# Designing a minibinder against a parabasalid prefoldin subunit

The target is a prefoldin subunit family protein from Parabasalia, or possibly one domain of it. The site combines a helical face, carrying both charged and hydrophobic side chains, with a neighbouring pair of beta strands.

Target sequence: MTVRREFPEEQKKQYYKLCAEDDRLGDNLAKFSAQLELELRQRRTKYLTRHEISKLNPSVPVYQSCGKAFILDTVPNTLTTLRSDLAQADKHILMIKKTGIHIQAQQAQIKGQINELLRSVLNK

The starting minibinder, 90 residues long: DDDDDKWSAEVRRIGPNEIEVTVTNPNGNKYTLPPIDVDPDSTVDVDVDDNGIIRITITSKDGEIEVLIFYDPDGDDIEDIIIIIIPPEN

Computed backbone of the complex, before any changes:
Amino acid sequence: MTVRREFPEEQKKQYYKLCAEDDRLGDNLAKFSAQLELELRQRRTKYLTRHEISKLNPSVPVYQSCGKAFILDTVPNTLTTLRSDLAQADKHILMIKKTGIHIQAQQAQIKGQINELLRSVLNK
Amino acid sequence: DDDDDKWSAEVRRIGPNEIEVTVTNPNGNKYTLPPIDVDPDSTVDVDVDDNGIIRITITSKDGEIEVLIFYDPDGDDIEDIIIIIIPPEN
Repeated sequence: MTVRREFPEEQKKQYYKLCAEDDRLGDNLAKFSAQLELELRQRRTKYLTRHEISKLNPSVPVYQSCGKAFILDTVPNTLTTLRSDLAQADKHILMIKKTGIHIQAQQAQIKGQINELLRSVLNK
Repeated sequence: DDDDDKWSAEVRRIGPNEIEVTVTNPNGNKYTLPPIDVDPDSTVDVDVDDNGIIRITITSKDGEIEVLIFYDPDGDDIEDIIIIIIPPEN
């Protein structure tokens, strides 16, 4: 058995590339996890807004700010907009979850390749 | 002082029959509603929750005016709020 004192240059370069990719994927996963948490809180806020507005007399006027002015609207139209916003939030949340699963799978593959590379070097 | 990172509302009586509501976001940006006509002896209660609703209840002998302001607690865009003014029952 021969003890190896250093990585062969080609395998050492590959090791550094894999570790850098693992770090990048970990950073991306953390960013998507934070984004998911924010999207979930904002969806809950919109749901609660819709819930409160749904209790109101349909004839009560609604005012939406727009710059320094108001835009007059109705309770039914406001509820329709909120329903659309909630549907879009659900779509965004699903896309973030799917992206997170994909990143997790990529990172697992990279970690596996790092382990195989290290076993290859140690067994030589 | 975590309260500086929150949305708030301030009510100011600007005349015997008028109040002014100002909403402030976490960055200190302000949106001032048009003045609301009130009785001179009306009382005002302000409730700001963490769920994105500010309730201002103006109580007089003629009934209640409710001002509902819906905002995004996780946002800081003062120009994306919904305001509903519910007049007294008649």

All structures and binding effects here are computed, so however plausible, they are unmeasured. Each design is made from and compared with the template, meaning the best design so far.

## The paired strand and the helical face

With I81L+I83V, predicted binding is reduced. Both positions lie in binder strand 7, whose backbone hydrogen bonds to the target's Ser65 and Tyr63. These bonds persist, and Val83 still rests against the target's Phe70, so the contacts don't explain the loss.

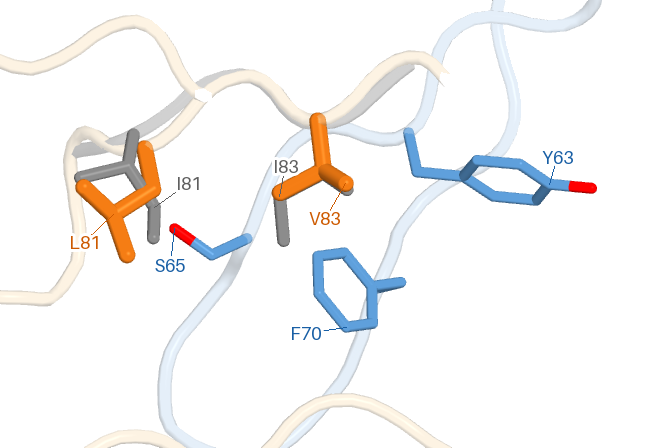
I81L+I83V beside target Tyr63, Ser65 and Phe70, with old side chains in gray, new ones in orange and target residues in blue. In every panel, a dashed line is a polar contact in that particular model; a bond that most other predictions lack is treated as absent in the text.

N51T+R55Y comes out far behind in the prediction. In the template, the binder's loop residue Asn51 leans on target Leu48, and its strand 5 residue Arg55 forms a salt bridge with target Glu52. The variant cannot be placed reliably. Losing the charge pair is a plausible cause, but the substitutions aren't separated.

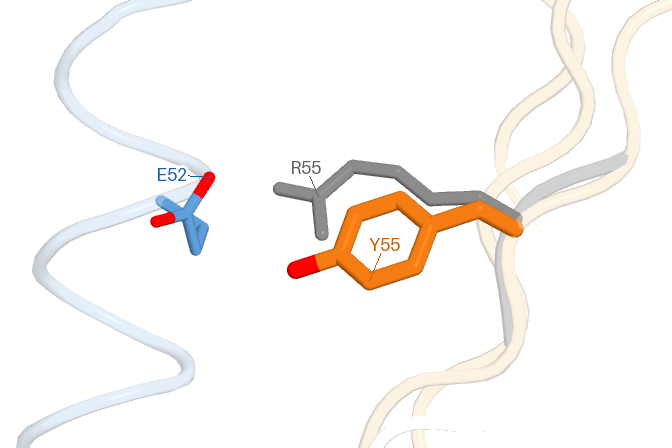
R55Y overlaid on the template's pose, near target Glu52.

Y71H is predicted to diminish binding sharply. The binder's Tyr71 sits in a loop and only grazes target Thr45, yet histidine leaves no dependable model of the complex. So slight a contact hardly accounts for that.

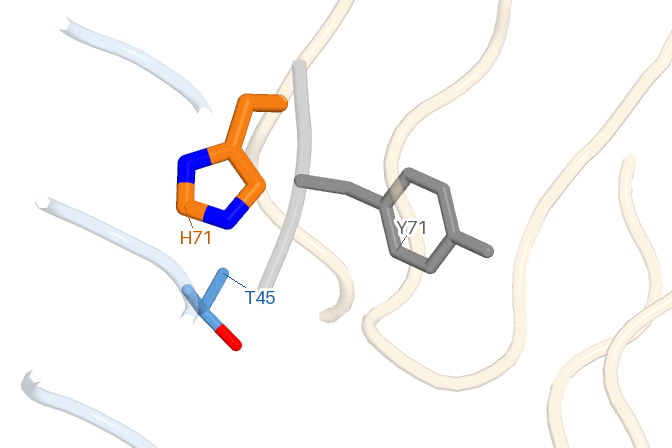
Y71H overlaid on the template's pose, near target Thr45.

Y71S greatly reduces predicted binding, and no clear binding mode emerges. Since neither a smaller ring nor a small hydroxyl side chain replaces it, tyrosine may be supporting the binder's own loop.

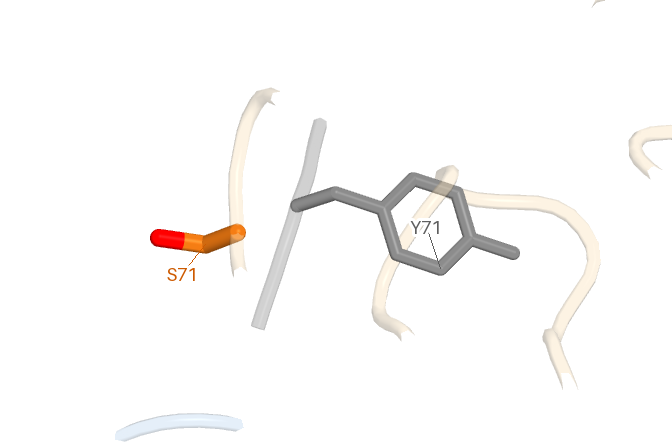
Y71S overlaid on the template's pose, with no target residue close enough to draw.

## Strand 7 and the loop leading into it

E79R falls far behind in the prediction. The binder's loop residue Glu79 hydrogen bonds to target Ser65 through its backbone, which arginine could do in principle, but the variant's placement is uncertain. The reversed charge or longer side chain may disturb the loop.

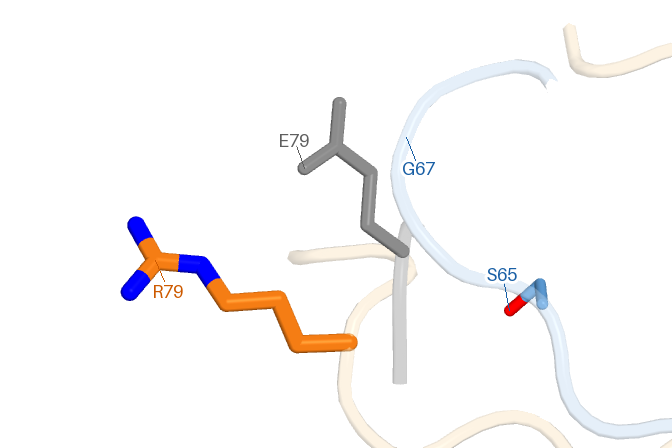
E79R overlaid on the template's pose, near target Ser65 and Gly67.

For I82V+I84M, predicted binding is strongly reduced. On binder strand 7, Ile82 only skims target Val62, Tyr63, Gln64 and Thr78, whereas Ile84 nestles against target Ile53, Leu56 and Val62. No convincing complex remains. Flexible methionine may fit that hydrophobic patch less well than branched isoleucine, though either substitution could be responsible.

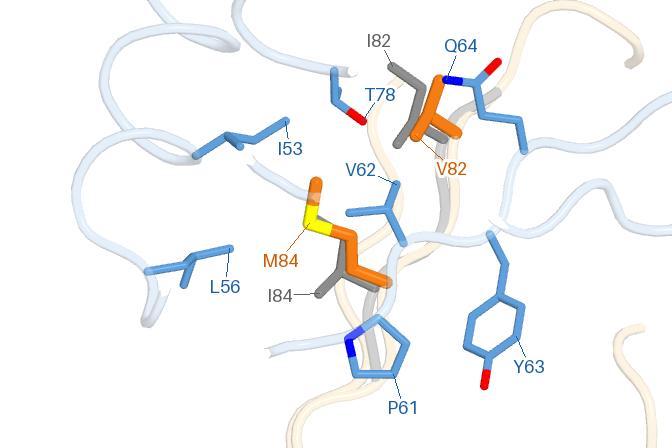
I82V+I84M overlaid on the template's pose, with target residues including Ile53, Leu56, Val62 and Gln64.

I84E is predicted to diminish binding severely. It puts a carboxylate where the binder meets that same patch, and the model finds no trustworthy arrangement. Burying a charge without a partner is costly, which probably contributes.

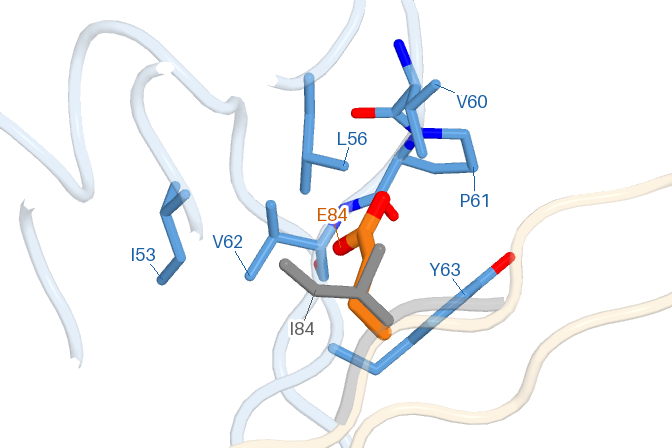
I84E overlaid on the template's pose, with target residues including Ile53, Leu56 and Val62.

With I86F, predicted binding drops steeply. The binder's Ile86, further along strand 7, brushes target Leu56 and Val60, while the phenylalanine variant has no settled position. The ring may be too bulky, even beside a hydrophobic surface.

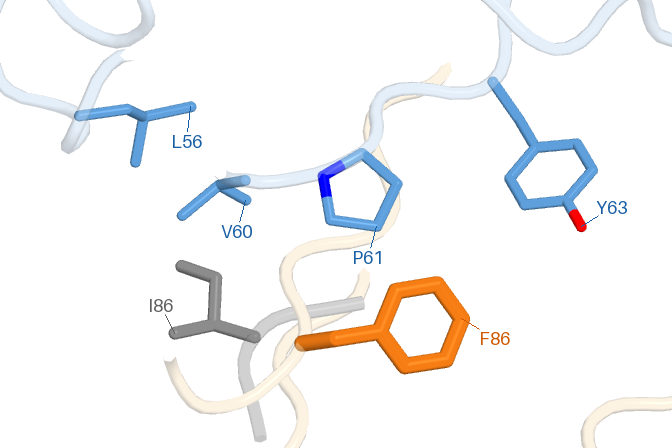
I86F near target Leu56, Val60, Pro61 and Tyr63.

With I78L+E79N, predicted binding is improved, and this design becomes the template. In the binder's loop, Ile78 scarcely reaches target Ser65, but Leu78 makes a backbone hydrogen bond to it. Asn79 keeps its position's backbone bond to Ser65 and adds a hydrogen bond to the backbone of target Gly67. A short, neutral amide can both donate and accept hydrogen bonds, which may suit this turn better than glutamate or arginine does. Neither substitution is tried alone, so the credit belongs to the pair.

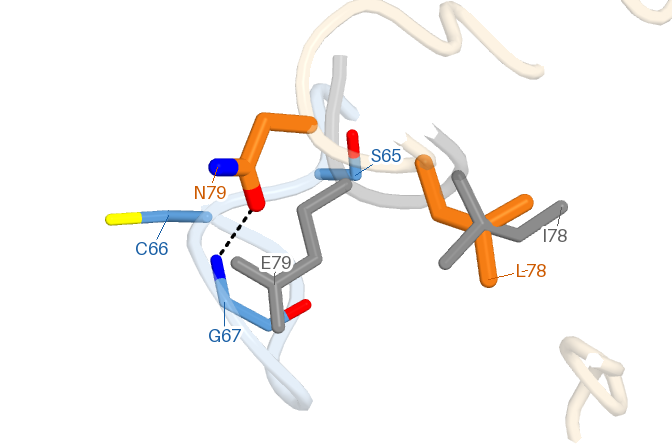
I78L+E79N near target Ser65, Cys66 and Gly67.

## Around the target's Ser65 and Phe70

I83L comes out far behind the new template in the prediction. The binder's Ile83 pairs its backbone with target Tyr63 and lays its side chain on target Phe70; with leucine, the docking becomes unreliable. Isoleucine branches at the beta carbon, which favors strands, so the same atoms rearranged may serve both roles less well.

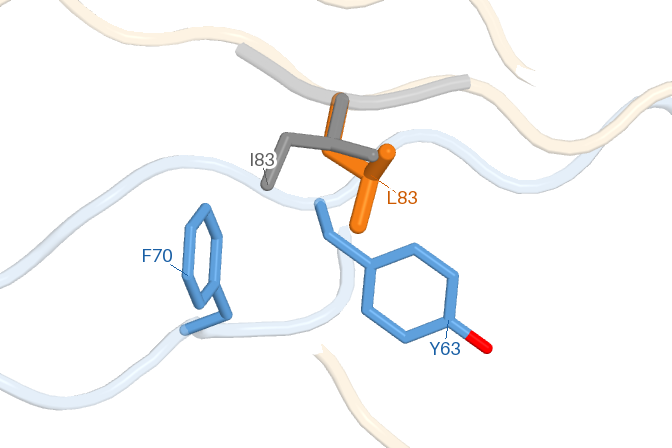
I83L near target Tyr63 and Phe70.

P34R is predicted to diminish binding greatly. The binder's Pro34 presses on target Phe70 from a loop, and the arginine variant yields no credible complex. A long, charged chain is probably a poor replacement for a compact ring against an aromatic surface.

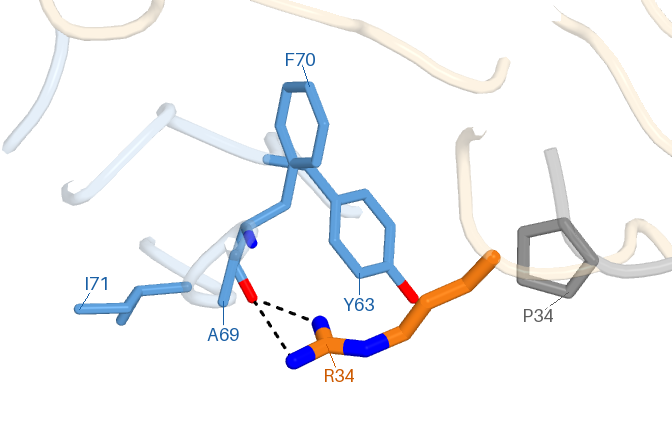
P34R near target Tyr63, Ala69, Phe70 and Ile71.

After I81D, predicted binding is much reduced. The binder's Ile81 holds target Ser65 through backbone hydrogen bonds, and aspartate leaves the interface undefined. Aspartate is charged and a poor strand former, so it may undermine a pairing in which the side chain takes no direct part.

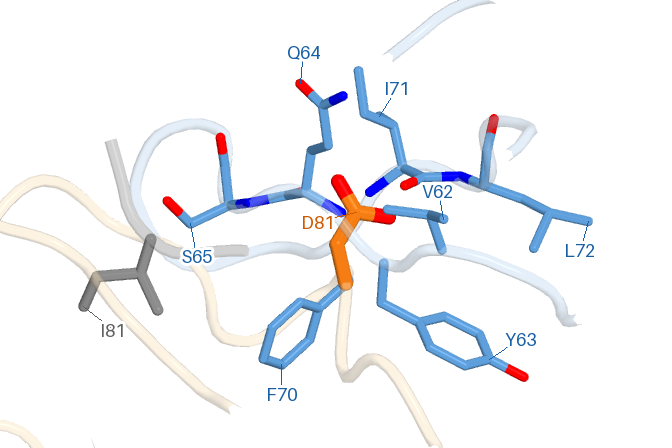
I81D overlaid on the template's pose, with target residues including Tyr63, Gln64, Ser65 and Phe70.

I83M lands far behind in the prediction. Methionine is hydrophobic, but the contacts with target Tyr63 and Phe70 can no longer be modelled with confidence. Like leucine, it lacks beta branching. Valine has it and keeps those contacts in the earlier paired design, which suggests that shape matters here.

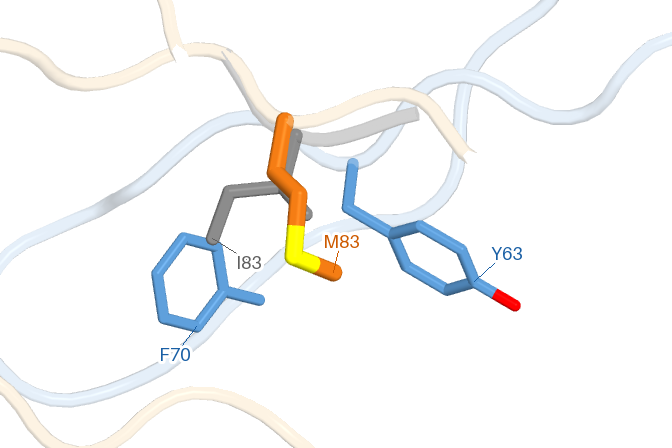
I83M near target Tyr63 and Phe70.

P34N sharply reduces predicted binding. Proline's contact with target Phe70 gives way to an uncertain complex. With both a long charged residue and a short polar one faring badly, the binder's loop seems to need proline's rigidity, its nonpolar surface or both.

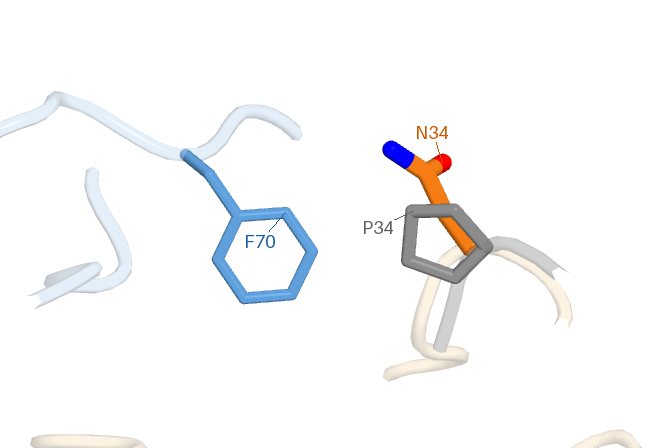
P34N near target Phe70.

Y31L is predicted to boost binding and is carried forward. In the template, Tyr31 on binder strand 3 lies against target Lys68 and Phe70. Leu31 keeps the Phe70 contact and meets target Ser65 instead of Lys68. Elsewhere, the binder's Ile53 loses contact with target Glu52. The smaller aliphatic side chain may fit more snugly by the target's ring, alongside the binder's Pro34 and Ile83.

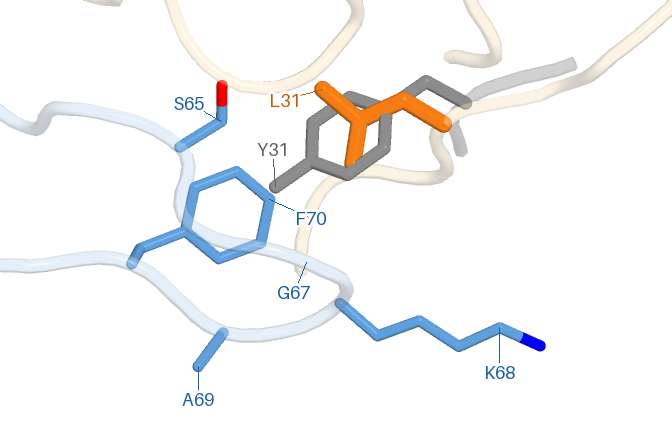
Y31L near target Ser65, Gly67, Lys68, Ala69 and Phe70.

## Along the target's helix

F70I comes out behind in the prediction. The binder's own Phe70, on strand 6, covers target Thr49, Glu52 and Ile53. Isoleucine instead meets target Thr45, Leu48 and Thr49, and the binder shifts. Its Ile53 and Leu68 pick up target Glu52, but its Leu31 leaves target Phe70. Its Asn51 leaves target Leu48 and now bonds to target Arg44 through the backbone. The broad ring seems to keep the binder seated across both helix and strands.

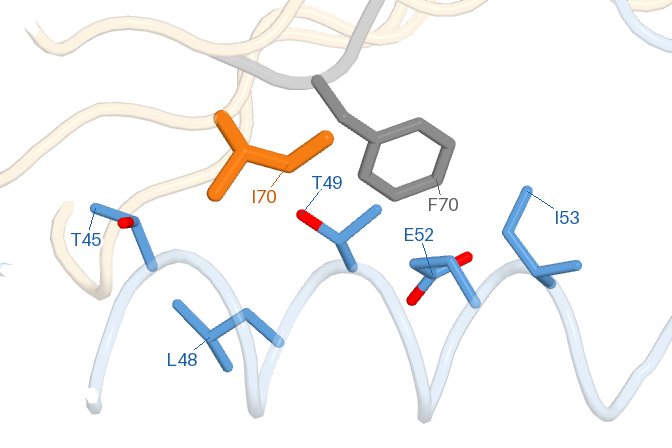
F70I near target Thr45, Leu48, Thr49, Glu52 and Ile53.

With D72N, predicted binding is essentially unchanged, and the template stays. The binder's loop residue Asp72 hydrogen bonds to target Gln42, whereas Asn72 hardly touches it. The binder's Asp74 gains a contact with Gln42, so either that compensates or the original bond contributes little.

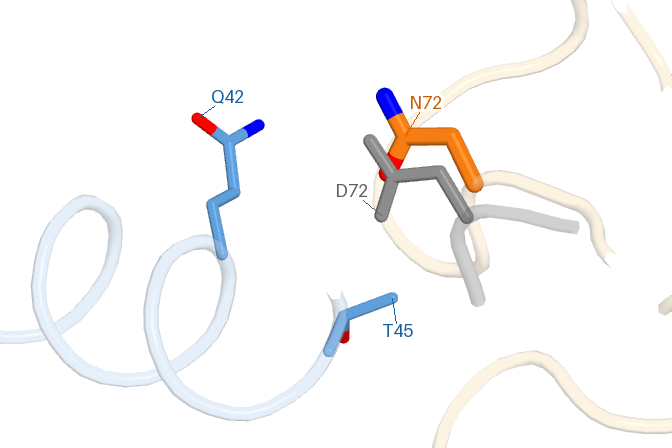
D72N near target Gln42 and Thr45.

R55G+Y71N is predicted to diminish binding drastically. It removes the binder's salt bridge to target Glu52 and its tyrosine near target Thr45, leaving no reliable placement. Glycine may also loosen strand 5. However, other substitutions at position 71 are very damaging alone, so the loss cannot be pinned on Arg55.

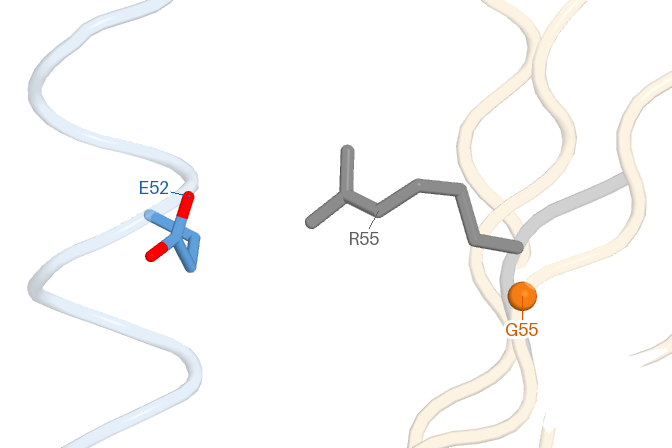
R55G near target Glu52.

## The interface as a whole

The best design carries Y31L+I78L+E79N. It comes out far ahead of the start in the prediction, with a confidently modelled interface.

Its sequence: DDDDDKWSAEVRRIGPNEIEVTVTNPNGNKLTLPPIDVDPDSTVDVDVDDNGIIRITITSKDGEIEVLIFYDPDGDDLNDIIIIIIPPEN

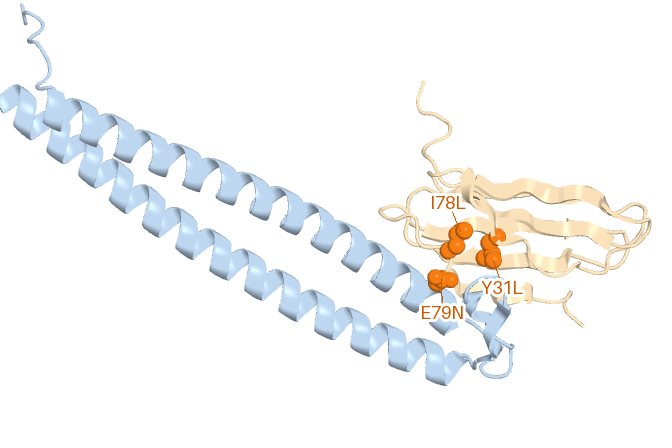
The final complex, with the target in pale blue, the binder in pale orange and the side chains changed by Y31L+I78L+E79N as orange spheres.

The predictions favor a binder strand that pairs with target Tyr63 and Ser65, with isoleucine at binder positions 81, 83 and 84, the last covering target Ile53, Leu56 and Val62. In the preceding binder loop, Leu78 and Asn79 together extend the hydrogen bonding along target Ser65 and Gly67. Around the target's Phe70, the favored binder side chains are compact and nonpolar: Leu31, Pro34 and Ile83.

Against the helix, the predictions favor an aromatic ring at binder position 70. The best design also keeps salt bridges from binder Arg55 to target Glu52 and from binder Asp74 to target Arg41, though neither is tested in isolation. Binder position 72 accepts aspartate or asparagine.

In the binder, the predictions argue against acidic residues at 81 or 84, arginine at 79, leucine or methionine at 83, and phenylalanine at 86. They also favor keeping Pro34 and Tyr71, even though the tyrosine makes so little contact with the target.